# Side-chain changes in a minibinder against a Barnesiella NlpC/P60 protein

The target, an NlpC/P60 domain-containing protein from Barnesiella, had this sequence: MITICRYTWLVLLIGACTLSASAAKKRSTKPVPRQTAAATVDTDSVERFSTLPLSQTFVDKQIDSLIVFARKYTGTPYRRGGKGPNRFDCSGFMQYVFNHFSCELNASSASQYLQGISVKDEKIRRGDLVFFKGRNSRRSTVGHVGLVTEVYPDGRFKFIHASTSQGIREDWSTSPYYALRYMGARRIYFAQIDQSVLLDAIINLEDVDNDLPFEEDNLSE

The starting design was a 93-residue minibinder: SKEKKEKRRKIKEKYEKAKKEFKEKDEKFQDRMFELKEDFLKKMSDPDLSEEEKAEAARKFQKDGLEALMKDLDDLEEYLEVKRQARKELAEL

In silico complex, binder last:
Amino acid sequence: MITICRYTWLVLLIGACTLSASAAKKRSTKPVPRQTAAATVDTDSVERFSTLPLSQTFVDKQIDSLIVFARKYTGTPYRRGGKGPNRFDCSGFMQYVFNHFSCELNASSASQYLQGISVKDEKIRRGDLVFFKGRNSRRSTVGHVGLVTEVYPDGRFKFIHASTSQGIREDWSTSPYYALRYMGARRIYFAQIDQSVLLDAIINLEDVDNDLPFEEDNLSE
Amino acid sequence: SKEKKEKRRKIKEKYEKAKKEFKEKDEKFQDRMFELKEDFLKKMSDPDLSEEEKAEAARKFQKDGLEALMKDLDDLEEYLEVKRQARKELAEL
Repeated sequence: MITICRYTWLVLLIGACTLSASAAKKRSTKPVPRQTAAATVDTDSVERFSTLPLSQTFVDKQIDSLIVFARKYTGTPYRRGGKGPNRFDCSGFMQYVFNHFSCELNASSASQYLQGISVKDEKIRRGDLVFFKGRNSRRSTVGHVGLVTEVYPDGRFKFIHASTSQGIREDWSTSPYYALRYMGARRIYFAQIDQSVLLDAIINLEDVDNDLPFEEDNLSE
Repeated sequence: SKEKKEKRRKIKEKYEKAKKEFKEKDEKFQDRMFELKEDFLKKMSDPDLSEEEKAEAARKFQKDGLEALMKDLDDLEEYLEVKRQARKELAEL
């Protein structure tokens, strides 16, 4: 079976974007010079990021920035249909936060529950979206959404959301109201990623794929 | 000592399990990427598709492909953390 390395996959994905750019030219009144697109993939960008530790990947930095931005709005009042910055509802807050990072979410919590990748409960991490039933917990429909801000070793997590009574706040997964209503989690991967940071993460992973030495457990001894 | 041998065996078992699980996920990642690439290339070579339809196929390939690649990197990082912890525990024996 032929396998393709992650670097080659990234290059192929970037090349696909180049083809679509030529097809999307409809604005003839103000042509914009294209000087920088190819430069974002060159070796200079790779060299600058080659020393980052694996545990401090671009994903971790994006998640940190996402959560810091979201927490900025703590205390902002709730309003049904609110999309910020002065008032939010649950799905409108998620839209506002993710739009700041060029990630488009659907308009309702129910439709947001269909986006991204489903996440098993034991794999929930900071930056995941968590979804809850509405006020009537006997209905199996999504009525609320939050953004995970902290995860603890025992599996508990905290999430930031637009509370109807208290505005933007963080709450515990173990709160009886939210525990009763929990429906699942989704992971949103950002489509617009700094290519040099992604490339650096790929390069660092190649350096650490060596097996551990367990040969001392050889039965022939 | 017998206690050190048993601790080393348990560390090996946990590490080898994580390695196997990641190898399986990485194979599924490769299969997924080849499926996306094949669909994209078939559409790009289809003379009946408009330039806009081909542009949409390219955007879909990029979006779905980057999503799959980022998930694979998350899975790899998770495995490498297990490996790092196993290396640390072995050094403490």

The binder laid two helices across a site that included the target's hydrophobic N-terminal helix (Trp9, Leu13), a patch around Phe58 and Tyr189, a later helix (Leu198 to Leu205) and the C-terminal tail (Leu212, Phe214). All structures and outcomes here came from computation, and none was measured. Each candidate was compared with the reference, the best design up to that point.

## L69Y + K83H

Predicted binding was reduced, and the candidate could not be placed reliably on the target. Both positions lay in binder helix 2, where Leu69 had rested against target Arg6 and Leu10, and Lys83 had hydrogen-bonded to the backbone of target Val208 and Asn210. Tyrosine may have been too bulky, or histidine too short.

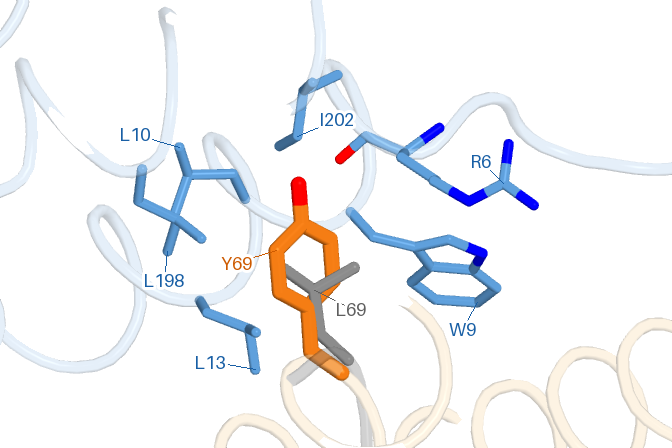
L69Y is overlaid on the reference pose near target Arg6 and Leu10, with the old side chain gray, the new one orange and target residues blue. In every panel, a dashed line is a polar contact in that particular model; the text goes by what most predictions agree on, which may be fewer bonds.

## K2E + M70L

This pair was predicted to be neutral and was not kept. Binder position 2, in helix 1, made no lasting contact as either residue. In helix 2, Leu70 retained methionine's contact with target Tyr189 but exchanged Phe58 and Ile193 for Leu198, apparently an even hydrophobic trade.

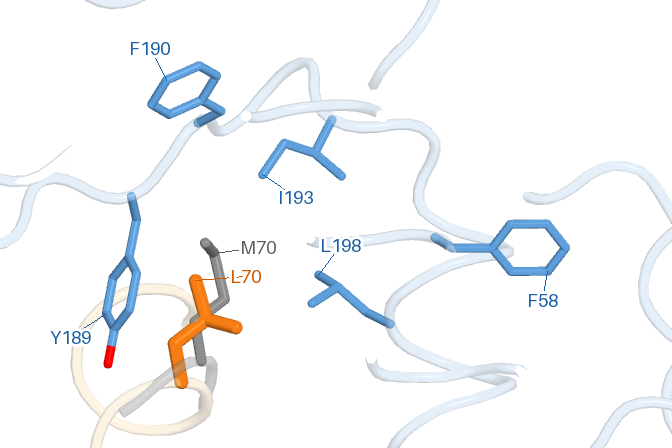
M70L is shown with target Phe58, Tyr189, Ile193 and Leu198.

## A86L + L90K

The modelled interface improved, and this candidate became the reference. Near the end of binder helix 2, Ala86 had only grazed target Leu212, whereas the larger Leu86 reached Phe214. Lys90 gave up leucine's contact with that ring and hydrogen-bonded to the backbone of target Glu215. Together they plausibly suited a tail that offered both an aromatic ring and exposed backbone, although binder Tyr15 and Lys19 lost their bonds to target Asp211.

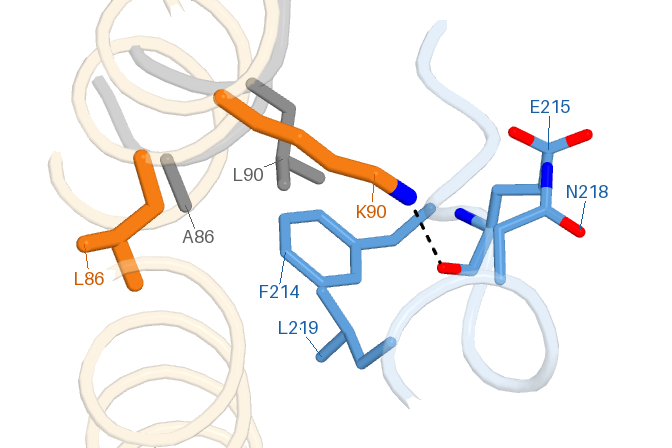
A86L and L90K are shown by target Phe214 and Glu215, with the old binder overlaid on the new pose.

## D74E + R84A

These changes were expected to reduce affinity. In binder helix 2, Asp74 had formed salt bridges with target Arg125 and Arg187. The longer Glu74 kept Arg125 and a hydrogen bond to Tyr189 but lost Arg187, while Ala84 lost arginine's contact with target Leu54. The pose also shifted, so either change could have been responsible.

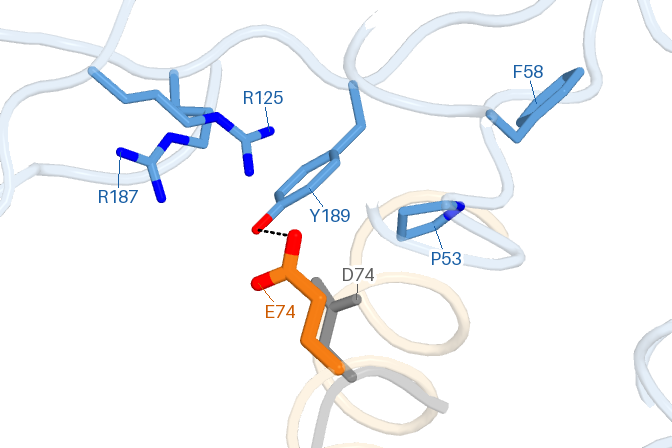
D74E is shown with target Arg125, Arg187 and Tyr189.

## Q62R + E77A

Predicted binding was improved, and both helix 2 changes were carried forward. Gln62 had hydrogen-bonded to the backbone of target Leu13, whereas Arg62 only brushed Leu13, Ile14 and Cys17. Ala77 touched the same target residues as glutamate had: Leu54, Ser55 and Leu205. These contacts did not explain the gain, though removing a charge from between leucines may have helped.

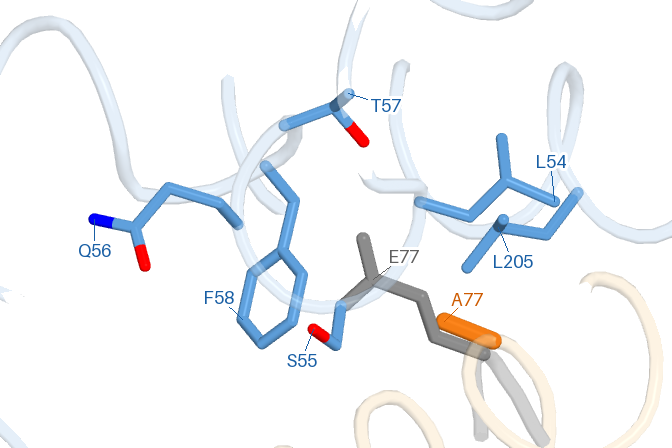
E77A is shown among target Leu54, Ser55 and Leu205.

## R62Q + E81A

The modelled interface deteriorated, even though binder Gln62 recovered its hydrogen bond to target Leu13. Further along helix 2, Ala81 lost glutamate's packing and backbone hydrogen bond with target Leu54, and binder Asp74 parted from Arg187. Losing Glu81 may have mattered, but the reversion at 62 could also have contributed.

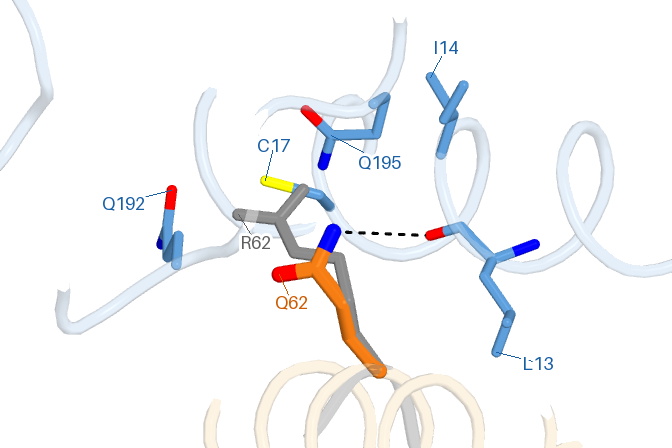
R62Q is shown near target Leu13 and Cys17, with the old binder overlaid on the new pose.

## L66M + M70Q

This combination was expected to enhance affinity and became the reference. In the middle of binder helix 2, flexible Met66 added target Leu10 to leucine's contact with Leu13. Gln70 lost methionine's contact with target Phe58, stayed against Tyr189, Ile193 and Leu198, and hydrogen-bonded to the Phe190 backbone. Broader packing, the new bond or both could have accounted for the gain.

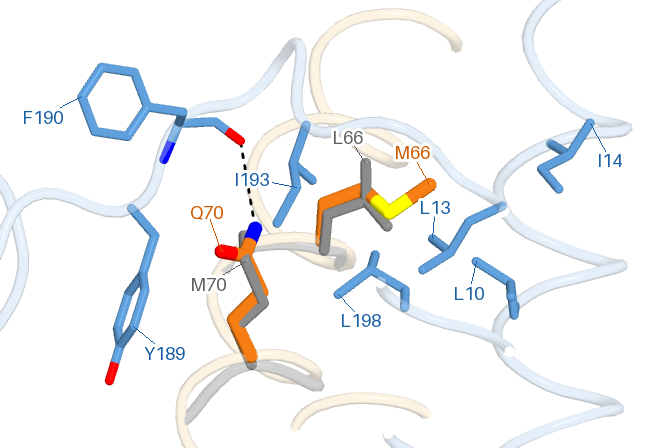
L66M and M70Q are shown with target Leu10, Leu13, Tyr189 and Phe190.

## K71E + D74E

Predicted binding was greatly reduced. Binder Lys71, in helix 2, had lain against target Ile117 and Tyr189, but Glu71 held no contact. Glu74 touched only Phe58, losing aspartate's links to target Arg125, Arg187 and Tyr189, and the pose moved. Both candidates carrying Glu74 had now shifted, suggesting that the acid's length mattered as well as its charge.

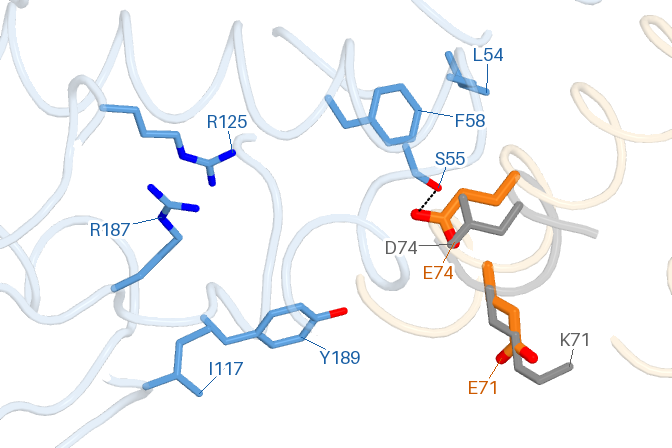
K71E and D74E are shown near target Ile117, Arg125, Arg187 and Tyr189.

## D26W + Q70V

The pair was predicted to be beneficial and was adopted. In binder helix 1, Trp26 replaced aspartate's salt bridge to target Arg6 with packing, and an indole ring can pair favorably with an arginine's flat, charged group. Val70 lost glutamine's backbone hydrogen bond and only lightly touched the hydrophobic patch around target Phe58 and Tyr189. Binder Met66 and Glu67 now reached target Ala191, perhaps because the smaller valine allowed a closer approach.

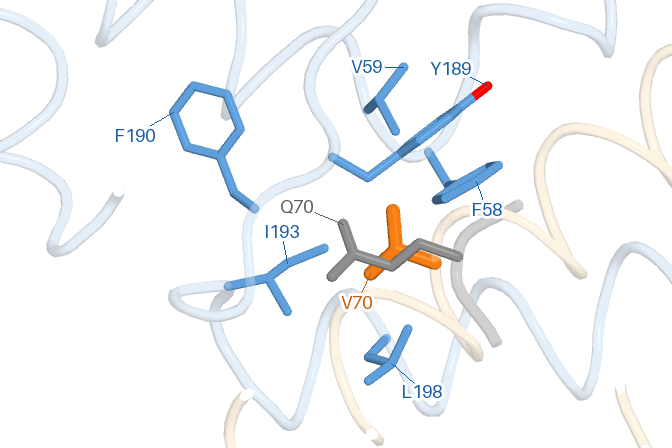
Q70V is shown with target Phe58, Tyr189, Phe190 and Ile193.

## K83A + A91E

The changes were predicted to be strongly deleterious, and no dependable pose emerged. Binder Lys83 had tied helix 2 to the target's tail through a salt bridge with Asp209, backbone hydrogen bonds, and packing against Leu212 and Phe214. Alanine could supply little of this. Ala91 had made no lasting contact, so losing the lysine was the likelier cause, although Glu91 might have been repelled by the acidic tail.

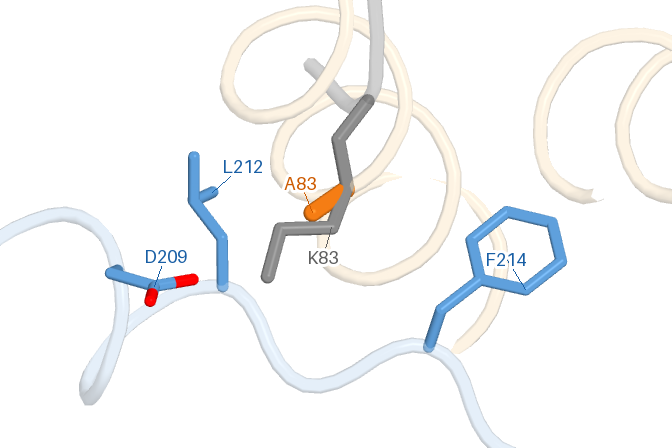
K83A is overlaid on the reference pose beside target Asp209, Leu212 and Phe214.

## Y15L + R87Q

The modelled interface deteriorated sharply. Tyr15 in binder helix 1 and Arg87 in helix 2 had both touched target Phe214, and Arg87 had also contacted Leu212 and hydrogen-bonded to the Pro213 backbone. Neither replacement kept a contact, probably because both were too short to reach the tail.

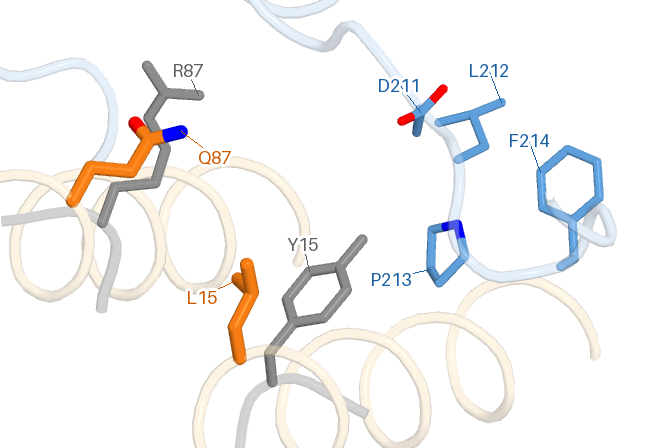
Y15L and R87Q are shown with target Leu212, Pro213 and Phe214.

## E67H + R84I

Predicted binding fell steeply, leaving the binder's placement uncertain. In binder helix 2, Glu67 had lain against target Phe190 and Ala191, and Arg84 against Leu54. A ring and a branched side chain may have fitted poorly where flexible chains had been, but without a reliable pose the cause remained unclear.

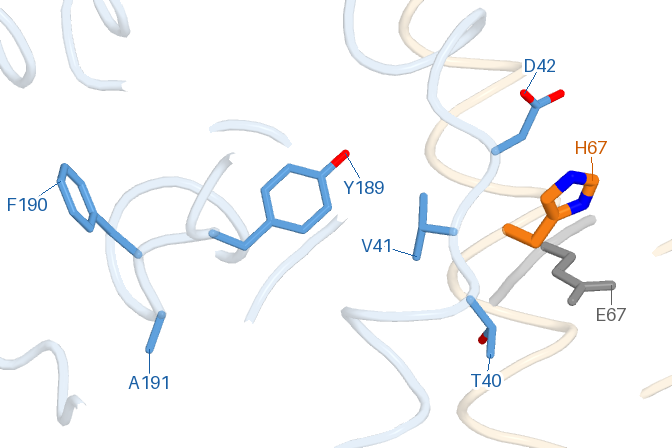
E67H is shown near target Tyr189, Phe190 and Ala191.

## L73V + Y79W

A large loss of affinity was expected for this candidate. Leu73, in binder helix 2, had filled the space among target Phe58, Leu198, Ile202 and Leu205, but the shorter valine reached only Leu198 and Ile202. Position 79 merely skimmed target Asp209 as either aromatic residue, making an underfilled pocket the more plausible explanation.

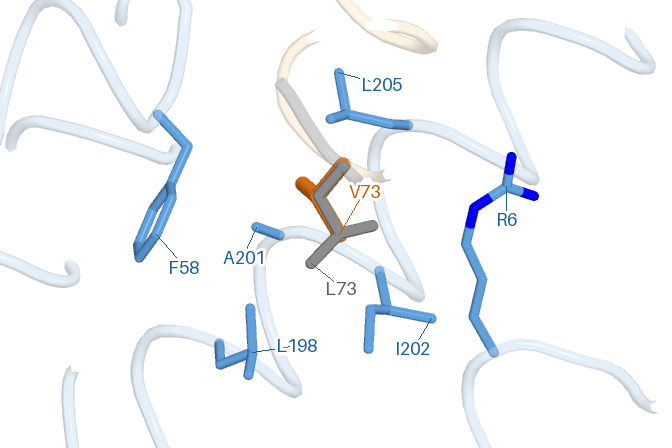
L73V is shown among target Phe58, Leu198, Ile202 and Leu205.

## E67K + L69M

These helix 2 changes proved strongly deleterious in the prediction. Lys67 lost glutamate's contacts with target Phe190 and Ala191. Met69 kept target Arg6 and Leu10 but left Leu198 for Trp9 and Leu13, so it no longer bridged the two target helices. Binder Met66 and Lys71 also lost contacts, suggesting a wider loosening around target Tyr189 and Ala191.

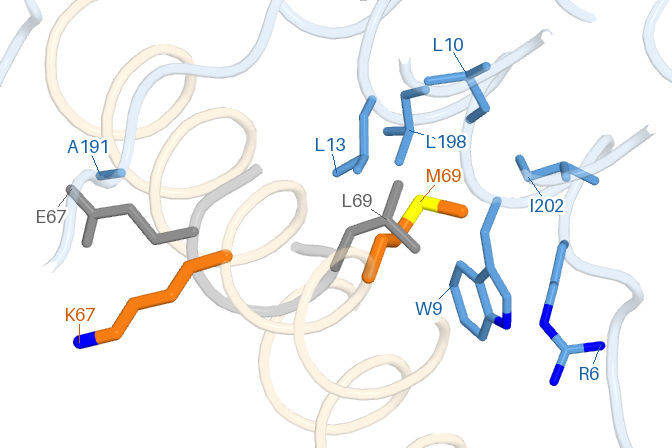
E67K and L69M are shown with target Trp9, Leu10, Ala191 and Leu198.

## Q30E + E67A

Predicted binding was much reduced. In binder helix 1, Gln30 had touched target Met1 and Thr3 and hydrogen-bonded to Trp9 and the Ile4 backbone. Glu30, lacking the amide's hydrogen-bond donor, only grazed Thr3. Ala67 kept target Phe190 but lost Ala191. Every replacement of Glu67 had accompanied a large predicted loss, though always alongside another change.

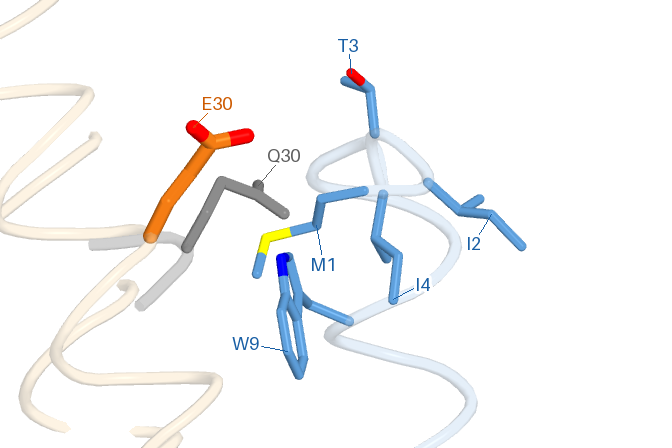
Q30E is shown with target Met1, Thr3, Ile4 and Trp9.

## The final design and what the target favors

The best design overall came from D26W + Q70V. Relative to the start it carried D26W + Q62R + L66M + M70V + E77A + A86L + L90K, and its confidently modelled interface was greatly improved.

Its sequence was: SKEKKEKRRKIKEKYEKAKKEFKEKWEKFQDRMFELKEDFLKKMSDPDLSEEEKAEAARKFRKDGMEALVKDLDDLAEYLEVKRQLRKEKAEL

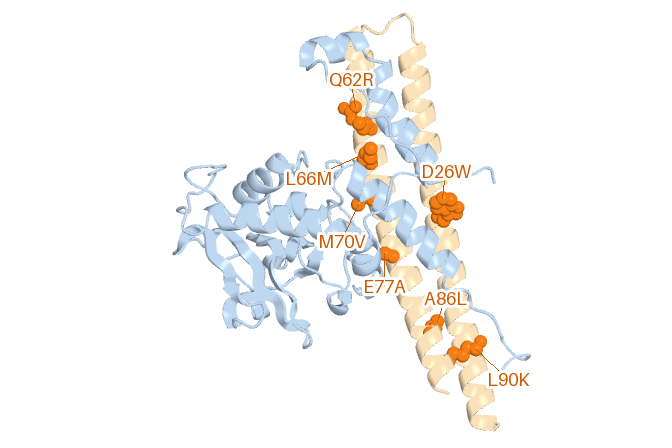
The final complex is shown with the target pale blue, the binder pale orange and side chains that differ from the start as orange spheres.

Because the changes came in pairs, preferences at single positions remained inferences. The predictions favored a hydrophobic center, with binder Met66, Leu69 and Leu73 against target Leu10, Leu13, Phe58 and Leu198, and a small Ala77 by Leu54. Binder position 70 accepted several side chains. At the target's N-terminus, they favored an amide at binder position 30 and accommodated an aromatic ring at 26.

Around target Tyr189, the predictions favored binder Glu67, Lys71 and the short acid Asp74, which paired with target Arg125. Binder Glu81 and Arg84 lay against target Leu54. The target's tail was best held by long basic side chains at binder positions 83 and 87, with Tyr15 and Leu86 against target Phe214.

The changes to avoid, on these predictions, were shortening binder residues 15, 73, 83 or 87, lengthening Asp74, replacing Glu67 or Leu69, and placing acids at 30 or 71.